# Design review: a minibinder for a Flavobacteriales plasmid stabilization protein

The target is a plasmid stabilization system protein from Flavobacteriales.

Target sequence: MALKIVWTPQAENGLDKVLDYLEKEWTIMEILNLEQNINDLLTRISKYPKICPQTGKYNNVHKGLVDKNNYIIYRIQPKKELIEIINFRGTKQKPIK

Starting binder sequence: DDEEEELEILREYLIQAQKLIKAKNVDELKKLFKRAQRIILKMRVIKQNNSEELMKLEAQISNIFISMIIKFEEEEDDDDDDERRR

Predicted complex (target, then binder):
């Protein structure tokens, strides 16, 4: 059974920052690719919550790679039958300028 | 609800895109399309909205953007007031 995905405000803000960067650089295709990559990852973890490696000291917290430039941190909440996206981060969000 | 408000914003963007392509305002149409795609992405991945309404709005806005690329890229290639067949 697939778990529901919910996002924290912190994760939404992280996604917004990545989108701000992409929009500055003219990357419509990168925006479309990002959407597809996020959906692919969310589908995988909704079905296989433990497929991505654990991160930090908590057993229920995992790090999932969206693509070469982006990742999420998510928490499995079995009692609520959901996955909570707690961070969305890019590896290089800003150019030096 | 928030999703309906976002759908209304996309509908307004569709109207604006129709005006911008008639005005041949390529720069503003590109900016509008980026804003629209941002909203669409967030509705799909955060709100997990897979409705036909969202799909129709995306298709309509994308069709206008594609029309702009086809028409205005041809004009840019020949935009030096010379008669060129390129």
């Amino acid at each position: 059974m697939a778990l529901k995905i919910v996002w924290t405000p912190q994760a939404e803000n992280g996604l917004d920052k990545v989108l701000d960067y992409l929009e500055k650089e003219w990357t419509i295709m990168e925006i479309l690719n990002l959407e597809q990559n996020i959906n692919d990852l969310l589908t995988r973890i909704s079905k296989y919550p433990k497929i991505c490696p654990q991160t930090g000291k908590y057993n229920n917290v995992h790090k999932g790679l969206v693509d070469k430039n982006n990742y999420i941190i998510y928490r499995i909440q079995p009692k609520k039958e959901l996955i909570e996206i707690i961070n969305f981060r890019g590896t290089k969000q800003k150019p030096i300028k | 609800d928030d999703e309906e408000e976002e759908l209304e914003i996309l509908r307004e963007y569709l109207i604006q895109a129709q005006k911008l392509i008639k005005a041949k305002n390529v720069d503003e149409l590109k900016k509008l399309f980026k804003r629209a795609q941002r909203i669409i992405l967030k509705m799909r991945v955060i709100k997990q909205n897979n409705s036909e309404e969202l799909m129709k709005l995306e298709a309509q806005i994308s069709n206008i953007f594609i029309s702009m690329i086809i028409k205005f890229e041809e004009e840019e290639d020949d935009d030096d007031d010379d008669e060129r067949r390129r």

All structures and binding effects described here are computed, not measured.

## The contact face of helix 2

The first candidate carries Q37D, at a binder glutamine that rests against target Ile31. Compared with the starting design, the initial template, it shows a predicted loss of affinity and is dropped. Asp37 sits near target Glu35, so repulsion between the acids is a likely cause.

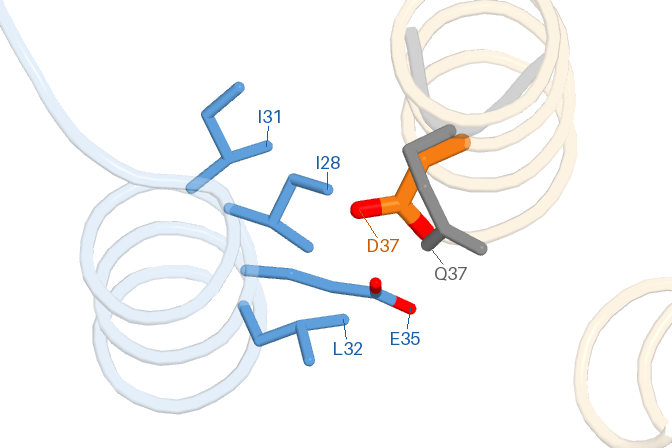
Q37D, with the old side chain gray, the new one orange, and target Ile28, Ile31, Leu32 and Glu35 blue. The close-ups each come from a single predicted structure, whose polar contacts are dashed; the description keeps to bonds found in a majority of the models.

Next is F33L/I69M. Binder Phe33 touches target Ile28, while Ile69, on helix 3, has no lasting contact. The prediction is stronger binding, and this becomes the template. Neither new residue steadily touches the target, but binder Gln37 gains a hydrogen bond to target Glu35. That may explain the gain, though neither substitution can be credited alone.

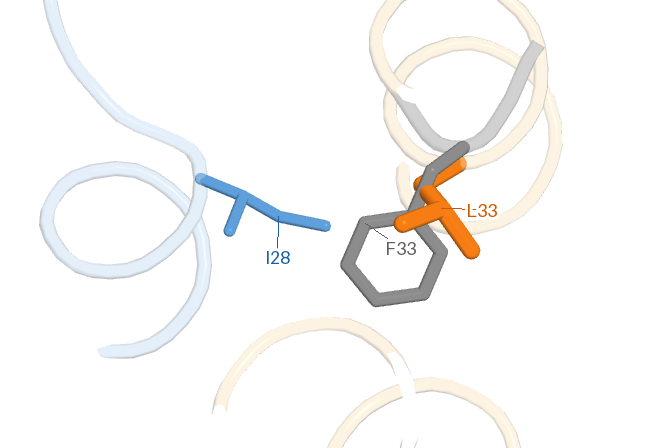
F33L beside target Ile28.

V45F replaces a binder valine that nestles against target Trp7 and Ile38 and hydrogen-bonds to Trp7 through its backbone. Against the template, it ranks far lower for predicted binding. Phe45 keeps the backbone bond and meets target Glu35, Ile38, Asn39 and Leu42, but loses the packing with Trp7. The ring may be too large for valine's niche.

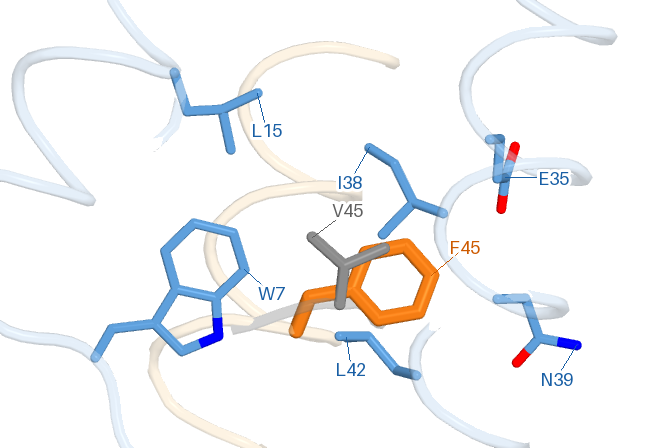
V45F among target Trp7, Leu15, Glu35, Ile38, Asn39 and Leu42.

R38H changes a binder arginine that forms salt bridges with target Asp16, Asp20 and Glu23 and leans on Leu19. Relative to the template, this candidate shows a large loss of modelled affinity. His38 touches Leu19 and hydrogen-bonds to Glu23, but the salt bridges are gone, which appears costly in this template.

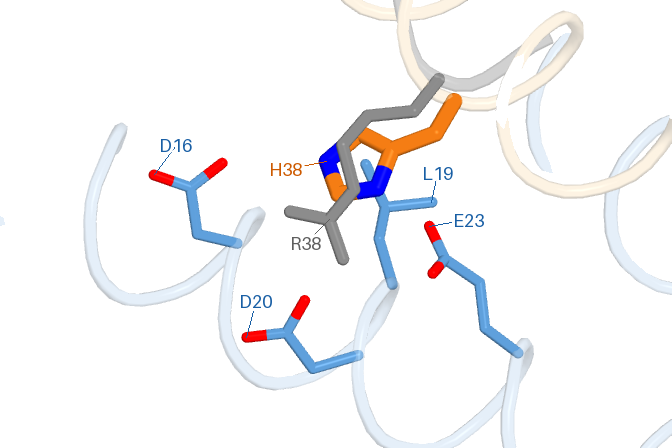
R38H with target Asp16, Leu19, Asp20 and Glu23.

L41E/F65Y alters binder Leu41, which lies against target Leu15, Leu19 and Glu35, and binder Phe65, which touches target Ile28. The predicted call is much weaker binding. The binder can no longer be placed reliably, so its new contacts are unknown. Burying an acid among leucines is a plausible cause, but the tyrosine may contribute.

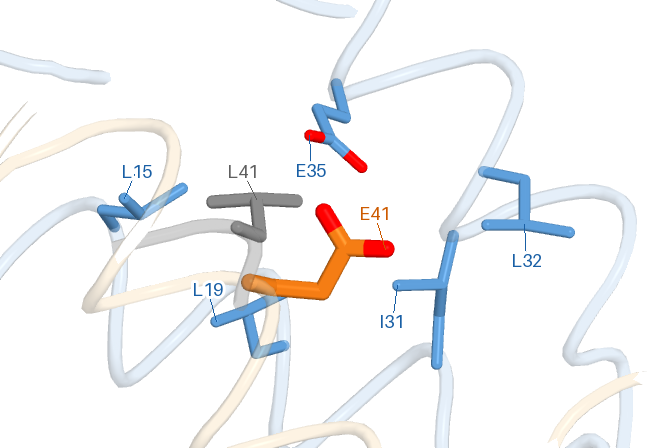
L41E with target Leu15, Leu19, Ile31, Leu32 and Glu35.

## Outlying positions and helix 3

K30D reverses the charge of a binder lysine on helix 2 that has no stable target contact. The variant ranks above the template for predicted binding and replaces it. Asp30 makes no stable contact either, but binder Lys34 now hydrogen-bonds to the backbone of target Trp26 and touches Thr27 and Ile28. An acid one turn away may help position that lysine.

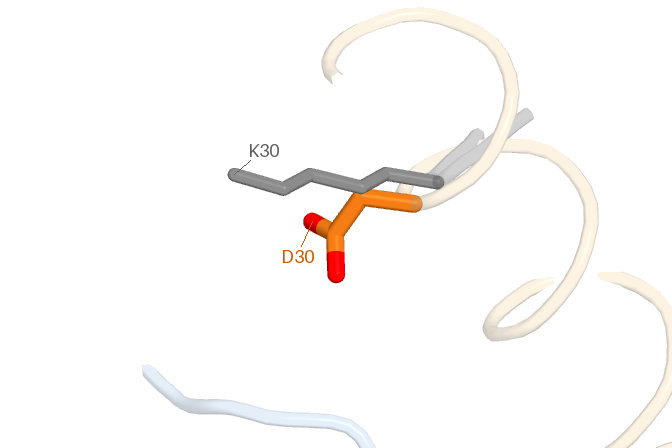
K30D, with no target residue near enough to draw.

E5R/F65H changes binder Glu5, on helix 1 and without a steady target partner, and Phe65, which now covers target Ile28 and Met29. Compared with the template, the candidate loses predicted affinity. Arg5 finds no partner, and His65 keeps only Ile28. Binder Lys34 also loses its bond to the target Glu23 backbone, and Leu41 its contact with target Leu34. A polar ring probably suits this hydrophobic patch less well, although the substitutions are not separated.

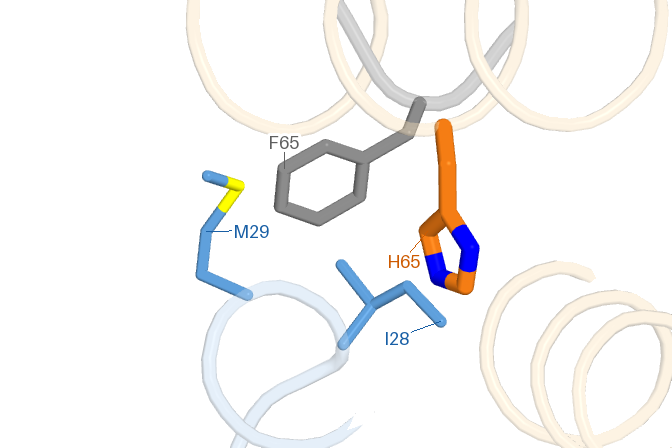
F65H beside target Ile28 and Met29.

## The target's acidic residues

R38H returns, now in the template containing Asp30. Here binder Arg38 has the same salt bridges, plus a hydrogen bond to the target Asp16 backbone. The prediction is essentially unchanged binding, and arginine stays. His38 hydrogen-bonds to target Asp16 as well as Glu23, which may compensate better than before. The cost of this substitution seems to depend on the surrounding sequence.

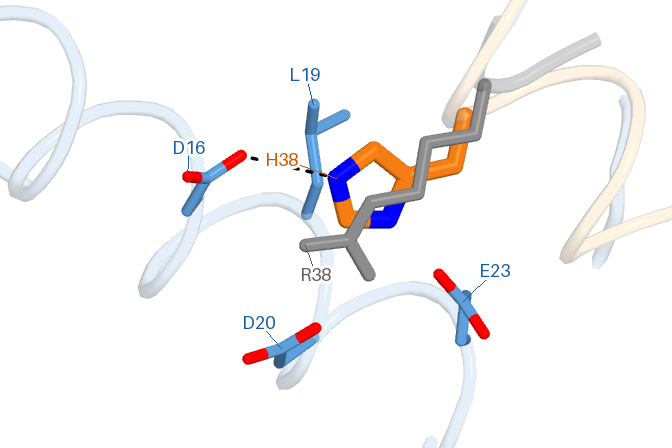
R38H among target Asp16, Leu19, Asp20 and Glu23.

R44H replaces a binder arginine that lies along target Glu35 and forms a salt bridge with it. The variant ranks about level with the template for computed binding and is not adopted. His44 hydrogen-bonds to target Glu35 and Asn39, plausibly offsetting the lost charge pair.

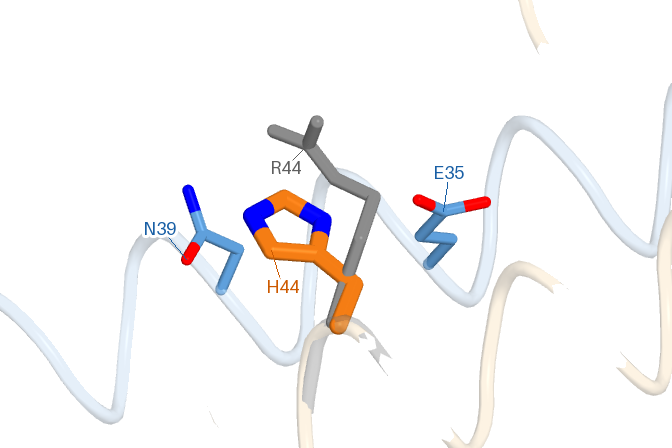
R44H with target Glu35 and Asn39.

K42E reverses a binder lysine that pairs with target Asp16 and touches Leu19. Relative to the template, predicted affinity hardly changes, and lysine stays. Glu42 keeps the Leu19 contact but puts a like charge near Asp16. The contacts do not explain why this is tolerated.

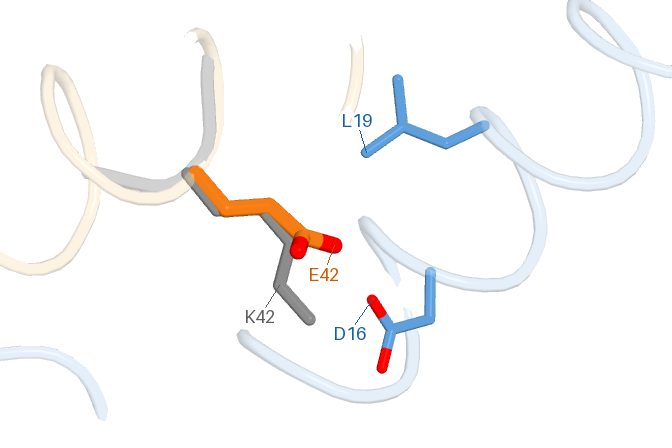
K42E with target Asp16 and Leu19.

I46K puts a charge where binder Ile46 fits against target Trp7, Glu12 and Leu15. The predicted call is sharply reduced binding. Lys46 still touches Trp7 and gains a salt bridge to Glu12, but loses Leu15. The ion pair apparently cannot replace the hydrophobic fit.

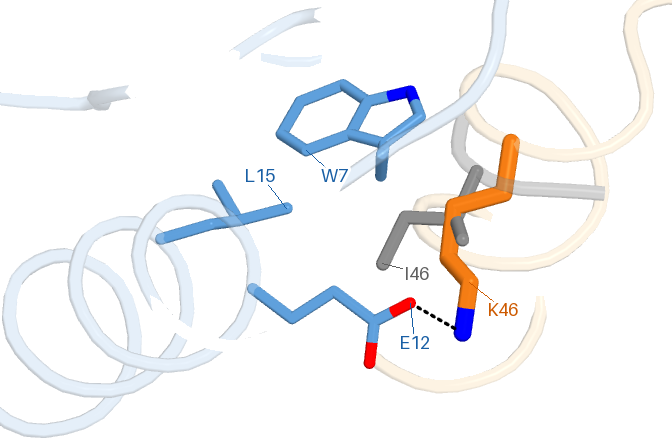
I46K with target Trp7, Glu12 and Leu15.

## The patch around target Ile28

K34Q/Q37R changes residues a turn apart. Binder Lys34 hydrogen-bonds to the backbones of target Glu23 and Trp26, while binder Gln37 bonds to target Glu35 and touches Ile28, Ile31 and Leu32. Against the template, the variant ranks far lower for predicted binding. Gln34 keeps the Trp26 bond but not the one to Glu23, and Arg37 gives up Glu35 and Ile31. The missing hydrogen bonds are a likely cause, with each substitution's share unknown.

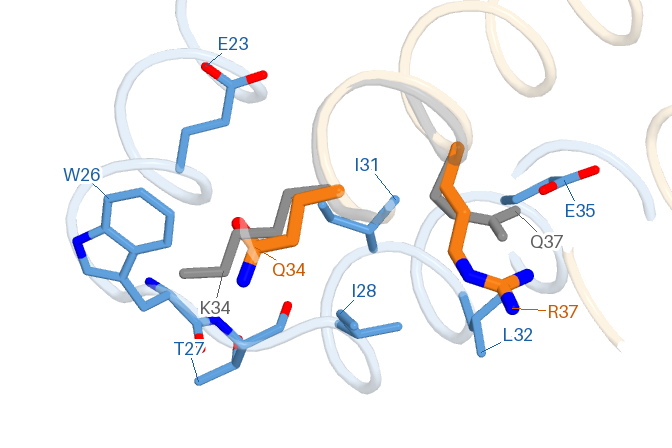
K34Q/Q37R with target Glu23, Trp26, Thr27, Ile28, Ile31, Leu32 and Glu35.

F65M swaps the binder ring covering target Ile28 and Met29 for a flexible chain. Compared with the template, it shows a loss of computed affinity. Met65 touches target Ile28 and Leu32 but leaves Met29, suggesting that shape matters here as well as hydrophobicity.

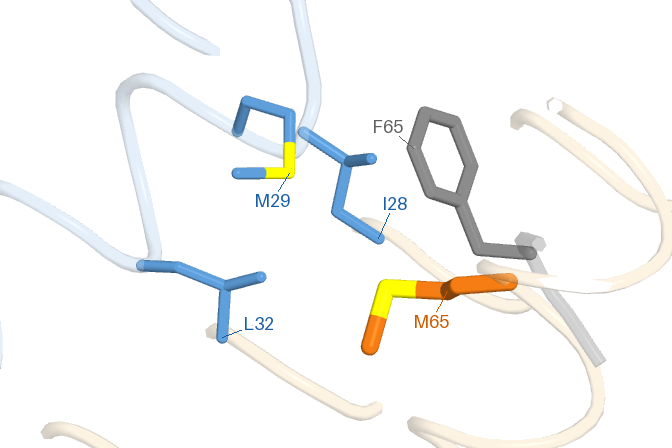
F65M with target Ile28, Met29 and Leu32.

## Helix 2 around target Glu35

I40L rearranges a binder side chain that only grazes target Glu35. The prediction is weaker binding. Leu40 has no persistent target contact, and neighbouring Leu41 loses target Leu34, so the effect may be indirect.

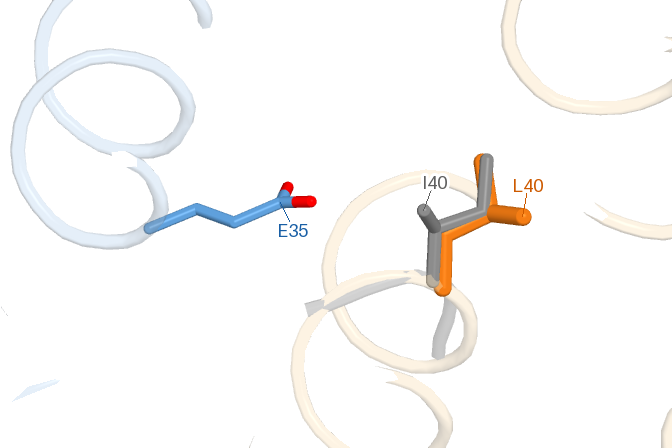
I40L beside target Glu35.

I40V instead shortens that same isoleucine at the edge of target Glu35. The variant ranks higher for predicted binding and becomes the template. Val40 still just brushes Glu35, so the contacts do not explain the gain. Valine keeps the beta branch that leucine lacks, and a smaller branched residue may fit better.

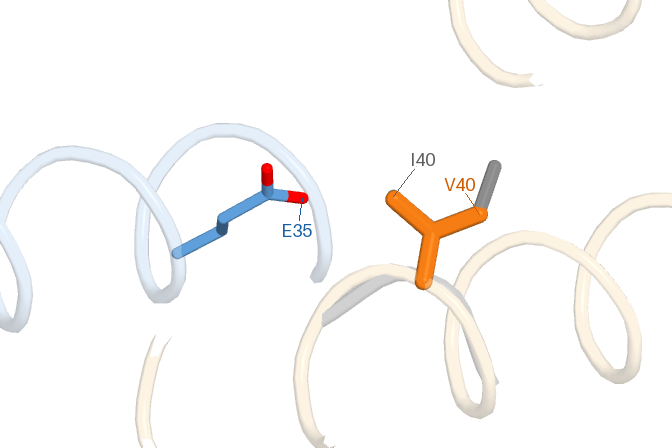
I40V beside target Glu35.

V45F is tried in this template too, where binder Val45 still meets target Trp7 and Ile38. Relative to the template, the candidate loses predicted affinity, though less severely than before. Phe45 again keeps the backbone bond while trading Trp7 packing for target Glu35, Asn39 and Leu42, and binder Leu41 loses target Leu34. Excess bulk remains the likely reason.

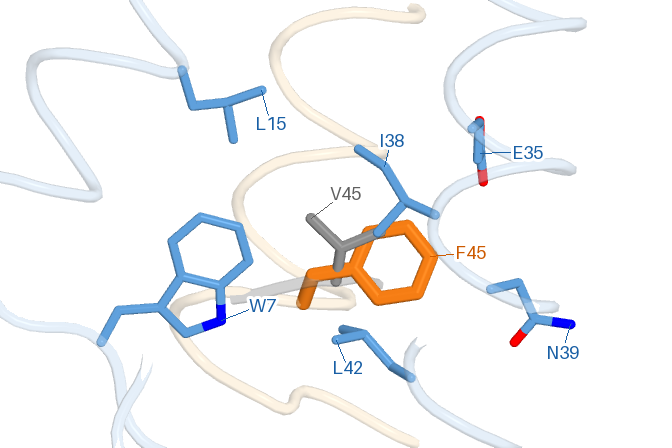
V45F with target Trp7, Leu15, Glu35, Ile38, Asn39 and Leu42.

L41I moves the branch point of binder Leu41, which reaches target Leu15, Leu19, Ile31, Leu34 and Glu35. The predicted call is reduced binding. Ile41 retains only Leu19 and Glu35, probably because branching near the backbone fills this hydrophobic groove less well.

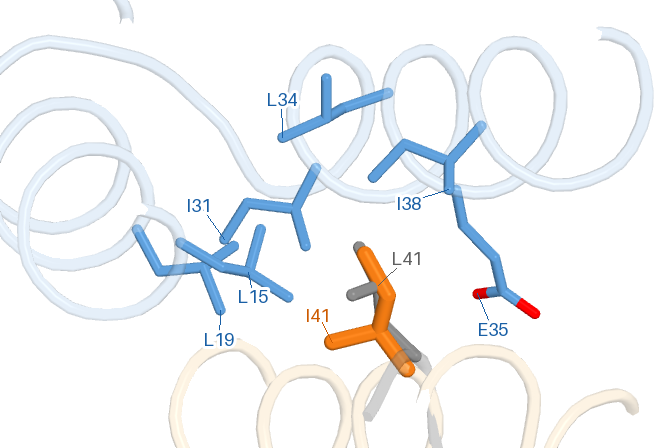
L41I with target Leu15, Leu19, Ile31, Leu34, Glu35 and Ile38.

## The whole interface

The best design carries K30D/F33L/I40V/I69M. It ranks far above the start for predicted binding, with a confidently modelled interface. None of its substituted residues touches the target more than marginally, so they probably act indirectly.

Final binder sequence: DDEEEELEILREYLIQAQKLIKAKNVDELDKLLKRAQRIVLKMRVIKQNNSEELMKLEAQISNIFISMMIKFEEEEDDDDDDERRR

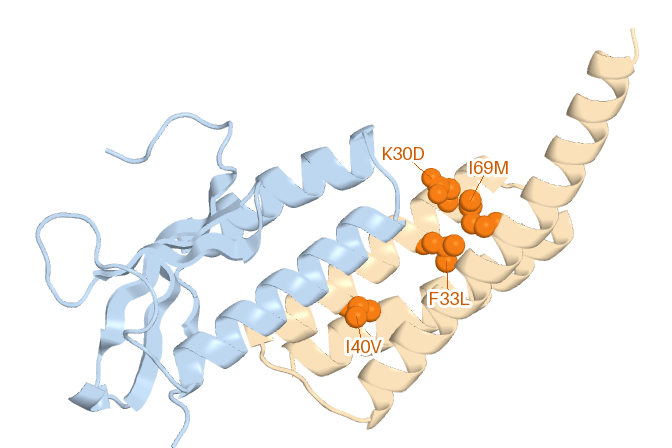
The final complex, with the target pale blue, the binder pale orange, and side chains that differ from the start as orange spheres.

The predictions favor a binder helix with a closely fitted hydrophobic core: leucine at 41 for the groove lined by target Leu15, Leu19, Ile31 and Leu34, compact valine at 45 against target Trp7, and isoleucine at 46 against target Trp7 and Leu15. On helix 3, they prefer phenylalanine at 65 over target Ile28 and Met29.

Around that core, they favor keeping binder Lys34 for the target backbone at Glu23 and Trp26, and Gln37 for target Glu35. Arginine is the safer choice at 38, facing target Asp16, Asp20 and Glu23, whereas positions 42 and 44 tolerate the substitutions tried. At the margins, they favor Asp30, Val40 and the Leu33/Met69 pair.

They argue against an acid at binder position 37 and probably at 41, leucine at 40, isoleucine at 41, a large ring at 45, lysine at 46 and methionine at 65.